Substitutions in a minibinder against an Anaerocolumna pyridoxamine 5'-phosphate oxidase domain protein

The binder covers a mixed surface on the pyridoxamine 5'-phosphate oxidase N-terminal domain-containing protein from Anaerocolumna. Strands, loops and short stretches of helix come together there, presenting an aromatic patch bordered by polar and charged side chains. The 78-residue binder meets it with its first and third helices and its C-terminal tail. All structures and binding outcomes here are computed, and none has been tested by experiment.

Target sequence: MEREVAESVIKLVESSRDAICCSVDEEGYPNAKTMFRLKNEGLDTFWFSTNTSSIRVGQWEKNPKASIYFLDAVGFHGVMFIGEMIVHGEEELKKAFWKAGDEVYYPLGPTDPDYTILEFRAVKGNYYHGLKKHLFLTEEVKEYR

Starting binder: MSPKLRRLERLAAEGLALVQQTKANGDPAERERLKRRLRPVIRRAMAAAFENRDDTSPDGELLKHHALFLLYNYGDGF

At the outset, binder Leu16, His65, His66 and Phe69 gather around target Tyr105, while binder Leu68 and Tyr72 lie against target Phe36. At the edges, binder Lys23 pairs with target Asp114, and binder Asp76 with target Lys33 and Arg56. Every substitution below is made in the binder, and each design is compared with the parent sequence, meaning the best one up to that point.

1. With Lys23→His, Phe69→His and Asp76→Gln, the binder is predicted to bind less readily. His23 trades the salt bridge to target Asp114 for a hydrogen bond to target Asp112, and the smaller ring of His69 keeps target Tyr105 but loses Tyr106. Neutral Gln76 hydrogen-bonds to the backbone of target Thr34, giving up the salt bridges to Lys33 and Arg56. Binder Gln20 and Tyr74 also lose hydrogen bonds, so the cost cannot be assigned to one substitution.

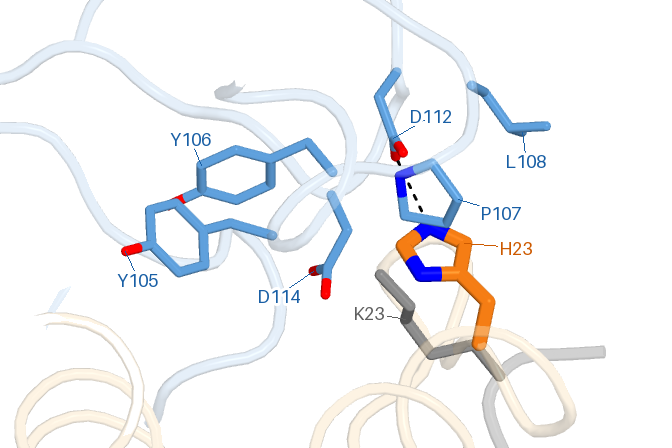
Lys23→His near target Pro107, Asp112 and Asp114, with the old side chain gray, the new one orange and target residues blue, as in all close-ups. These views use one predicted model apiece and draw its polar contacts as dashes; the text counts only contacts that most of the models share.

2. The Phe69→Met variant performs far worse than the parent sequence in the prediction. In helix 3, Phe69 rests against target Tyr105 and Tyr106, whereas the methionine design has no reliable placement on the target. Methionine is also hydrophobic, so the likely explanation is that these tyrosines need a broad, rigid ring to pack against.

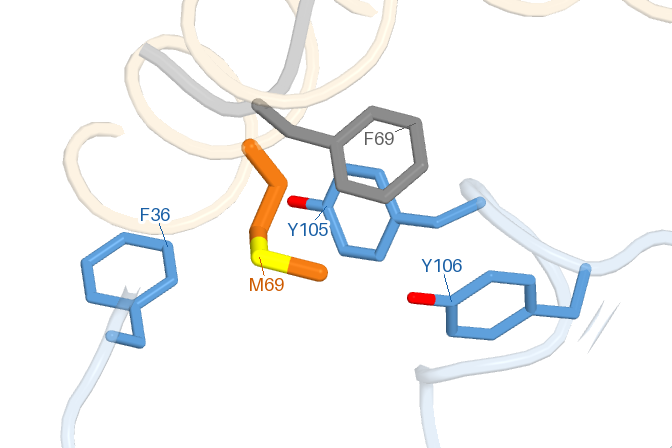
Phe69→Met beside target Phe36, Tyr105 and Tyr106.

3. Incorporating Leu16→Pro, Tyr72→Leu and Tyr74→Glu is expected to reduce affinity sharply, and the binding mode becomes uncertain. Proline is likely to distort helix 1 where it meets target Tyr105. Leucine cannot supply the hydrogen bond from Tyr72 to target Asp18, and glutamate puts a negative charge where Tyr74 bonds to target Asp114. Any of these could be responsible.

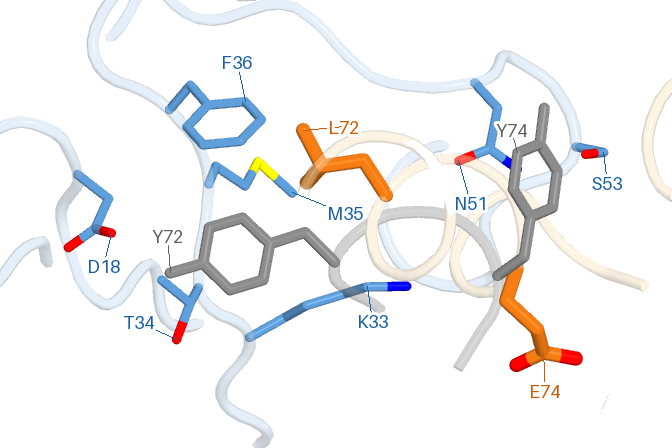
Tyr72→Leu and Tyr74→Glu, laid onto the earlier design's pose, near target Asp18, Phe36 and Asn51.

4. Carrying Lys23→His, His65→Pro and His66→Asn, the binder is modeled as binding less readily, with no well-defined arrangement on the target. Both parent histidines touch target Tyr105, and His65 also hydrogen-bonds to it and packs against target Phe36. Losing these rings, putting proline in helix 3 and removing the charge opposite target Asp114 are all plausible costs.

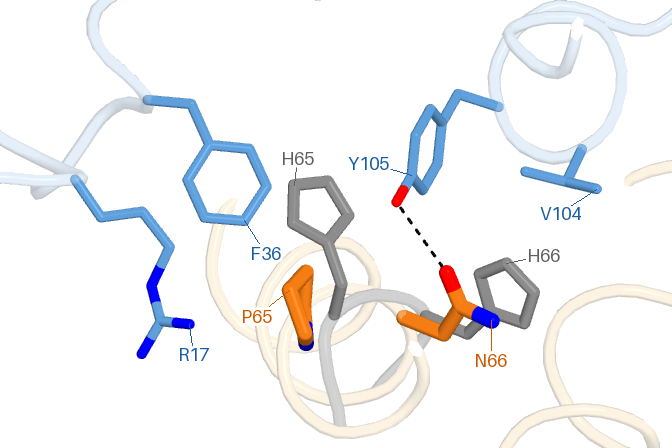
His65→Pro and His66→Asn near target Phe36, Val104 and Tyr105.

5. Asn73→Gln outperforms the parent sequence in the prediction. Asn73, in helix 3, only grazes the target. Glutamine carries the same amide one methylene farther out, apparently enough to hydrogen-bond to target Thr50 and the backbone of Asn51. Next door, binder Tyr74 shifts its hydrogen bond from target Asp114 to Asn51. This design becomes the parent sequence.

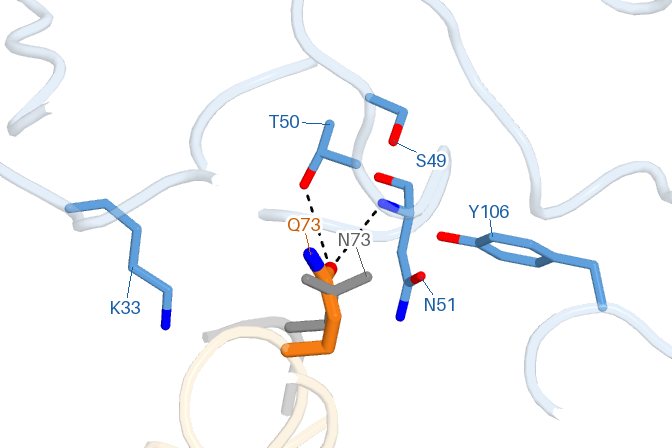
Asn73→Gln beside target Lys33, Thr50 and Asn51.

6. Introducing Gly15→Ala, Leu16→Phe and Gly60→Ala should raise the computed affinity. Phe16 meets target Val104 and Tyr105, as the leucine does in the parent, but offers them a larger, flatter face. Neither alanine makes a lasting target contact, though both may steady their helices. The gain comes despite binder His65 losing its packing on target Tyr105 and binder Asp76 its salt bridge to target Arg56. This design alone cannot apportion the credit, and all three substitutions are carried forward.

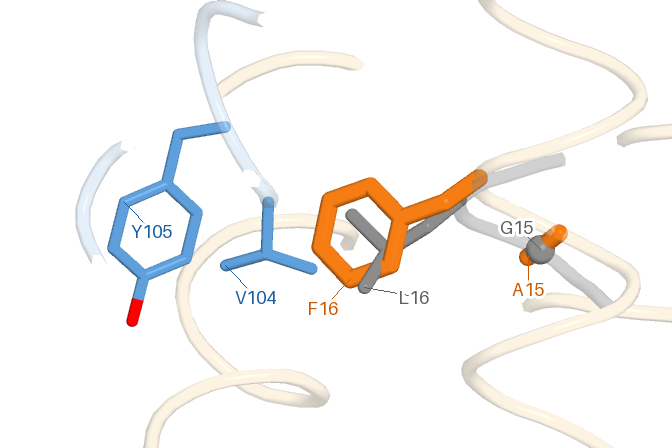
Leu16→Phe and Gly15→Ala, with target Val104 and Tyr105.

7. With Gln20→Arg, Phe69→Met and Tyr72→Met, the binder is predicted to bind much less readily, and no convincing complex emerges. In the parent, Gln20 lies against target Pro107, and the rings of Phe69 and Tyr72 both touch target Phe36. Met69 is already costly alone in design 2, so we learn little about the other substitutions.

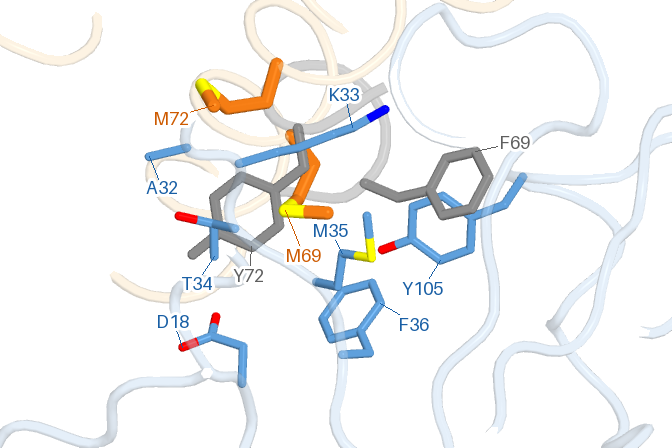
Tyr72→Met and Phe69→Met near target Asp18, Phe36 and Tyr105.

8. The variant with Leu68→Val, Phe69→Tyr, Tyr72→Gln and Asp76→Gly falls far below the parent sequence in predicted binding. Its position on the target is unresolved, so the reasons are conjecture. Valine shortens a side chain that reaches target Arg17 and Phe36, Tyr69 adds a hydroxyl within the aromatic cluster, and Gln72 removes a ring from it. Glycine cannot keep the salt bridge to target Lys33.

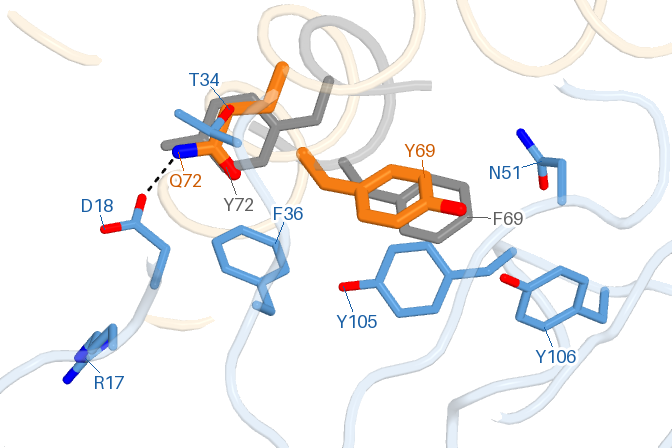
Tyr72→Gln and Phe69→Tyr among target Asp18, Phe36, Tyr105 and Tyr106.

9. Incorporating Lys23→Arg, His66→Ala, Leu68→Met and Tyr74→Arg is expected to cut affinity greatly, and the binder no longer docks convincingly. Arg23 keeps the charge that pairs with target Asp114, and Met68 stays hydrophobic beside target Phe36. The other substitutions are more drastic, removing the His66 ring from target Val104 and Tyr105 and the tyrosine that bonds to target Asn51. Their effects cannot be separated.

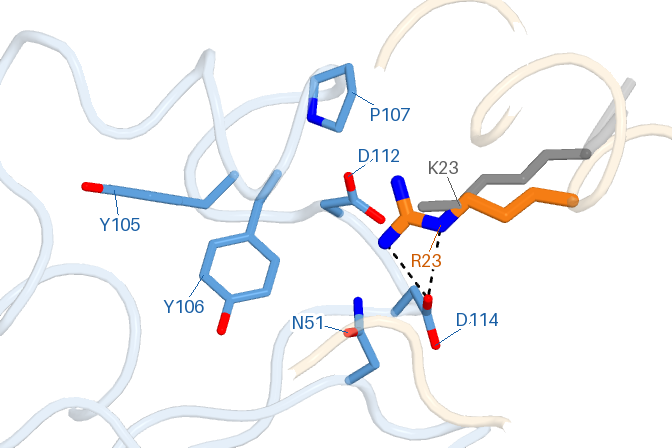
Lys23→Arg near target Pro107, Asp112 and Asp114.

10. Given Phe16→Val, Phe69→Tyr and Gln73→Lys, the binder is modeled as binding far less readily, without a dependable binding mode. Valine probably falls short of target Val104 and Tyr105. Lysine replaces the amide that bonds to target Thr50 and Asn51 with a positive charge near target Lys33. Tyr69 again accompanies a large loss, but again it is not the only change.

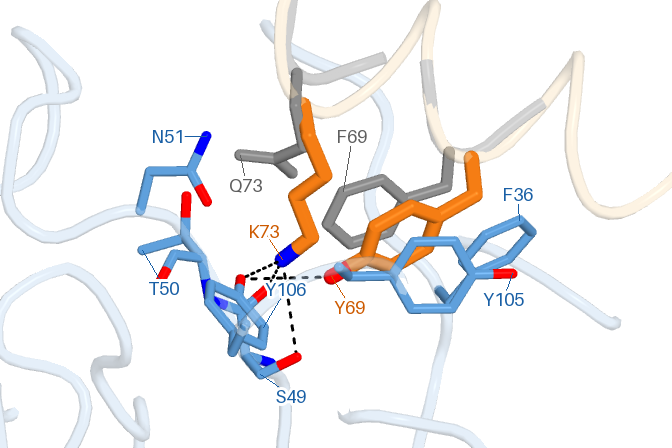
Gln73→Lys and Phe69→Tyr near target Thr50, Asn51, Tyr105 and Tyr106.

11. The design combining Ala15→Gly, Phe69→His, Gln73→His and Gly75→Ser is predicted to perform worse than the parent sequence. His69 holds on to target Tyr105 but loses Phe36 and Tyr106, much as in design 1. His73 leans on target Thr50 without forming the hydrogen bonds of glutamine. Binder positions 15 and 75 make no persistent target contact, which leaves the histidines as the likelier causes.

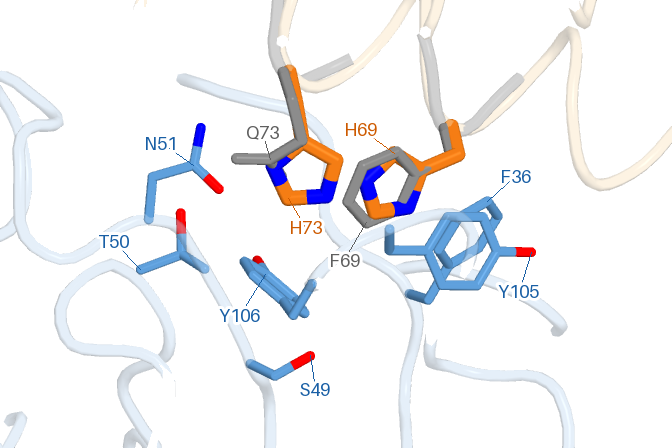
Gln73→His and Phe69→His near target Phe36, Thr50, Asn51 and Tyr105.

12. Introducing Phe16→Tyr, His65→Met and Gln73→Asp lowers the computed affinity substantially. Tyr16 still packs against target Val104 and Tyr105, and Met65 keeps target Phe36 while losing the hydrogen bond to Tyr105. Asp73 retains the bonds to target Thr50 and Asn51 and even gains a salt bridge to target Lys33, though binder Asp76 loses its own. Binder Leu68 also slips off target Arg17. These modest changes do not readily explain so large a drop.

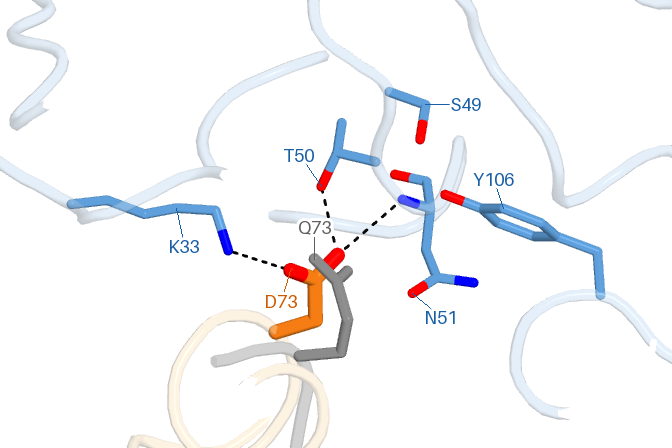
Gln73→Asp beside target Lys33, Thr50 and Asn51.

13. With Phe16→Leu alone, the binder is predicted to bind much less readily. Leucine touches target Val104 but no longer Tyr105. The neighbors rearrange too: binder His66 leaves target Val104 and takes over the hydrogen bond to Tyr105 from binder His65. This reversal isolates position 16 and suggests that the phenylalanine, more than the alanines, accounts for the gain in design 6.

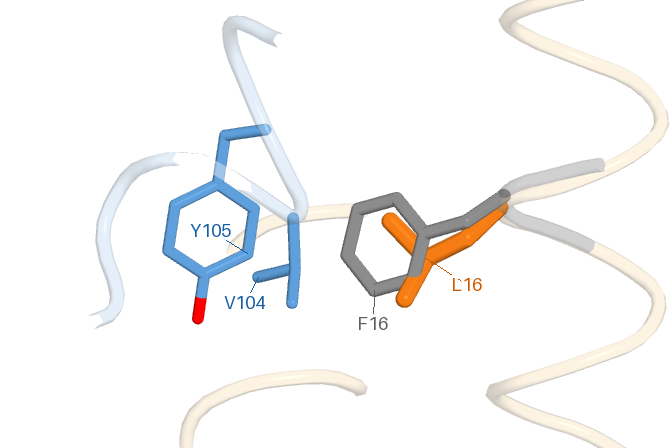
Phe16→Leu beside target Val104 and Tyr105.

14. The Tyr74→Leu variant fares far worse than the parent sequence in the prediction and cannot be placed reliably. Tyr74, at the end of helix 3, hydrogen-bonds to target Asn51, which a leucine side chain cannot do. The glutamate and arginine tried here earlier, alongside other changes, also accompany large losses, so ring shape may matter as well as polarity.

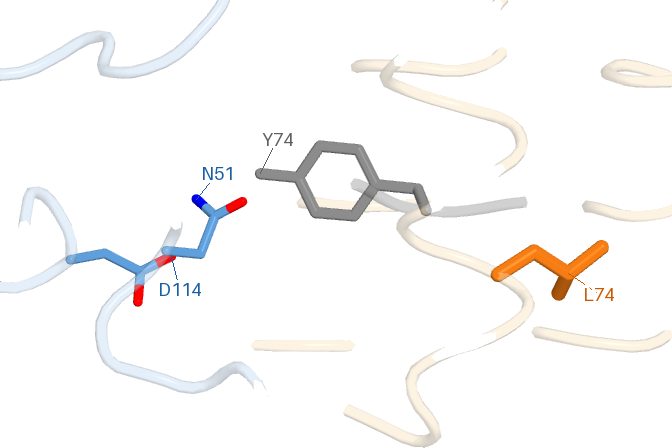
Tyr74→Leu near target Asn51 and Asp114.

15. Incorporating Lys4→Arg, Pro40→Ala, Phe69→Trp and Phe78→Asp is expected to boost affinity. Trp69 covers the same target residues as phenylalanine, Phe36, Tyr105 and Tyr106, with a larger ring system. At the C-terminus, Phe78 has no settled contact, whereas Asp78 forms a salt bridge to target Lys33 and hydrogen-bonds to target Ser54 and the backbone of Ile55. Binder Asp76 regains target Arg56, although binder His65 loses its hydrogen bond to target Tyr105. Arg4 and Ala40 do not engage the target. Trp69 and Asp78 are thus the likely contributors, though neither is tested alone, and all four substitutions enter the parent sequence.

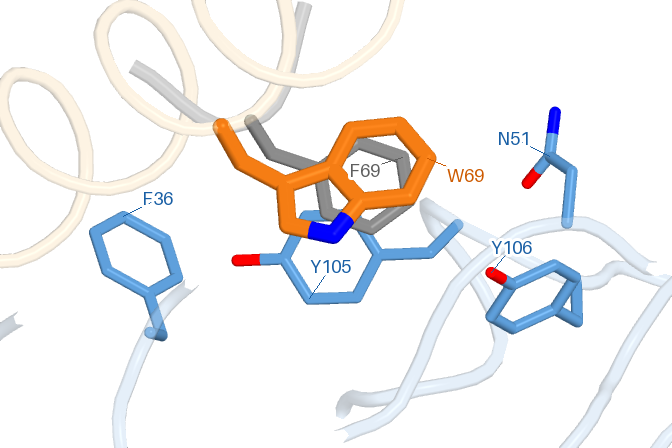
Phe69→Trp among target Phe36, Asn51, Tyr105 and Tyr106.

16. Carrying Phe50→Ala, the binder is modeled as binding less readily. Binder position 50 lies in helix 2, and neither side chain holds a contact with the target. Small shifts run both ways: binder Asp78 loses its hydrogen bond to target Ser54, for instance, while binder His65 regains one to target Tyr105. The contacts do not explain the result, but the phenylalanine may support the binder's own fold.

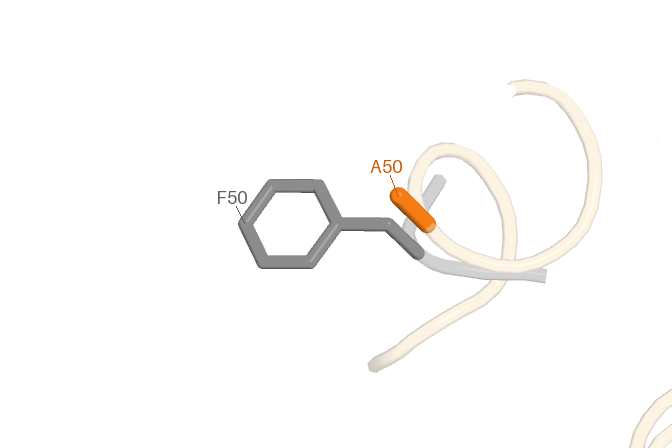
Phe50→Ala, with no target residue close enough to be drawn.

17. The variant with Phe16→Arg, Lys23→Leu and Tyr72→Trp is predicted to perform far worse than the parent sequence, with no credible docked arrangement. Arginine brings a charge to the contact with target Val104 and Tyr105, and leucine cannot pair with target Asp114. Tryptophan is aromatic, but it lacks the hydroxyl that Tyr72 offers target Asp18 and may be too bulky beside target Thr34 and Phe36.

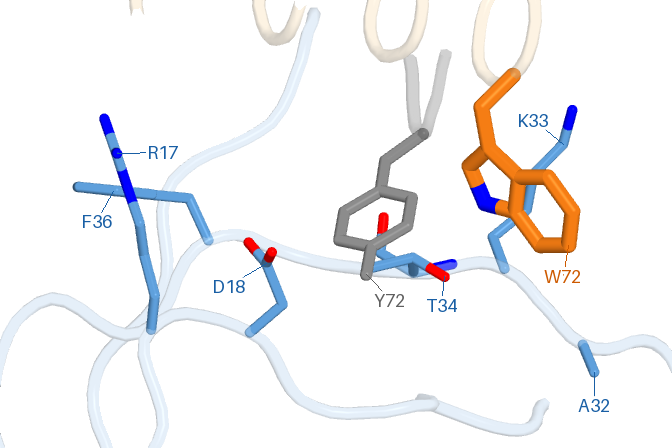
Tyr72→Trp near target Asp18, Lys33, Thr34 and Phe36.

18. Introducing Phe16→Pro, Gln20→Phe, Tyr72→Trp and Gln73→Glu is expected to reduce affinity severely, and the complex is again poorly defined. Proline removes the ring that meets target Val104 and Tyr105 and probably disturbs helix 1, while Phe20 adds bulk beside target Pro107. Trp72 again removes the hydroxyl facing target Asp18, and Glu73 puts a charge on the group that bonds to target Thr50. No single cause can be picked out.

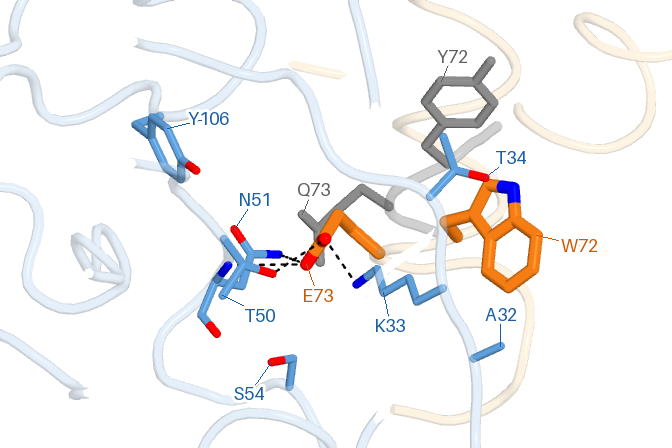
Tyr72→Trp and Gln73→Glu near target Lys33, Thr34, Thr50 and Asn51.

The best design overall is design 15, which is predicted to bind far better than the starting binder and has a confidently modeled interface. It accumulates Asn73→Gln; then Gly15→Ala, Leu16→Phe and Gly60→Ala; and finally Lys4→Arg, Pro40→Ala, Phe69→Trp and Phe78→Asp.

Final binder: MSPRLRRLERLAAEAFALVQQTKANGDPAERERLKRRLRAVIRRAMAAAFENRDDTSPDAELLKHHALWLLYQYGDGD

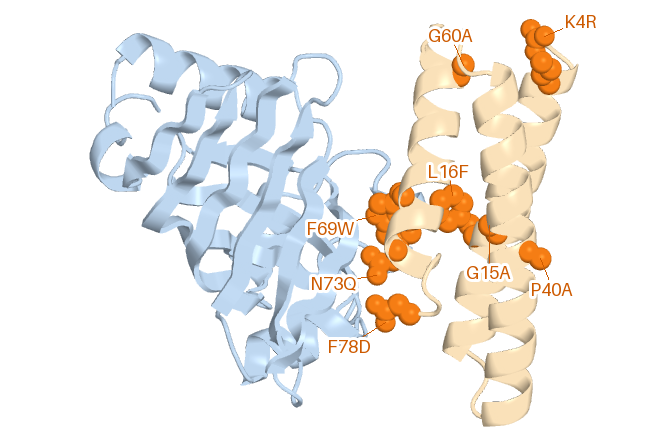
The whole final complex, with the target pale blue, the binder pale orange and the side chains that differ from the start as orange spheres.

The predictions favor a binder that covers target Phe36, Val104, Tyr105 and Tyr106 with broad aromatic rings: phenylalanine at binder position 16, and tryptophan or phenylalanine at 69. Binder His65, His66, Leu68 and Tyr72 complete that surface, with Tyr72 also bonding to target Asp18, although these residues are only ever changed in combination.

Around the patch, the models prefer polar groups with the right reach, namely binder Gln73 for target Thr50 and binder Tyr74 for target Asn51. The best design also matches the target's charges, with Lys23 opposite target Asp114 and the tail's Asp76 and Asp78 facing the region of target Lys33 and Arg56.

The clearest things to avoid, each predicted to be costly alone, are leucine at binder position 16 or 74, methionine at 69, and trimming binder Phe50 to alanine even though it lies outside the interface. Designs that replace Tyr72, put histidine or tyrosine at 69, place a charge at 73 or introduce proline into the contacting helices are also disfavored, though always in the company of other substitutions.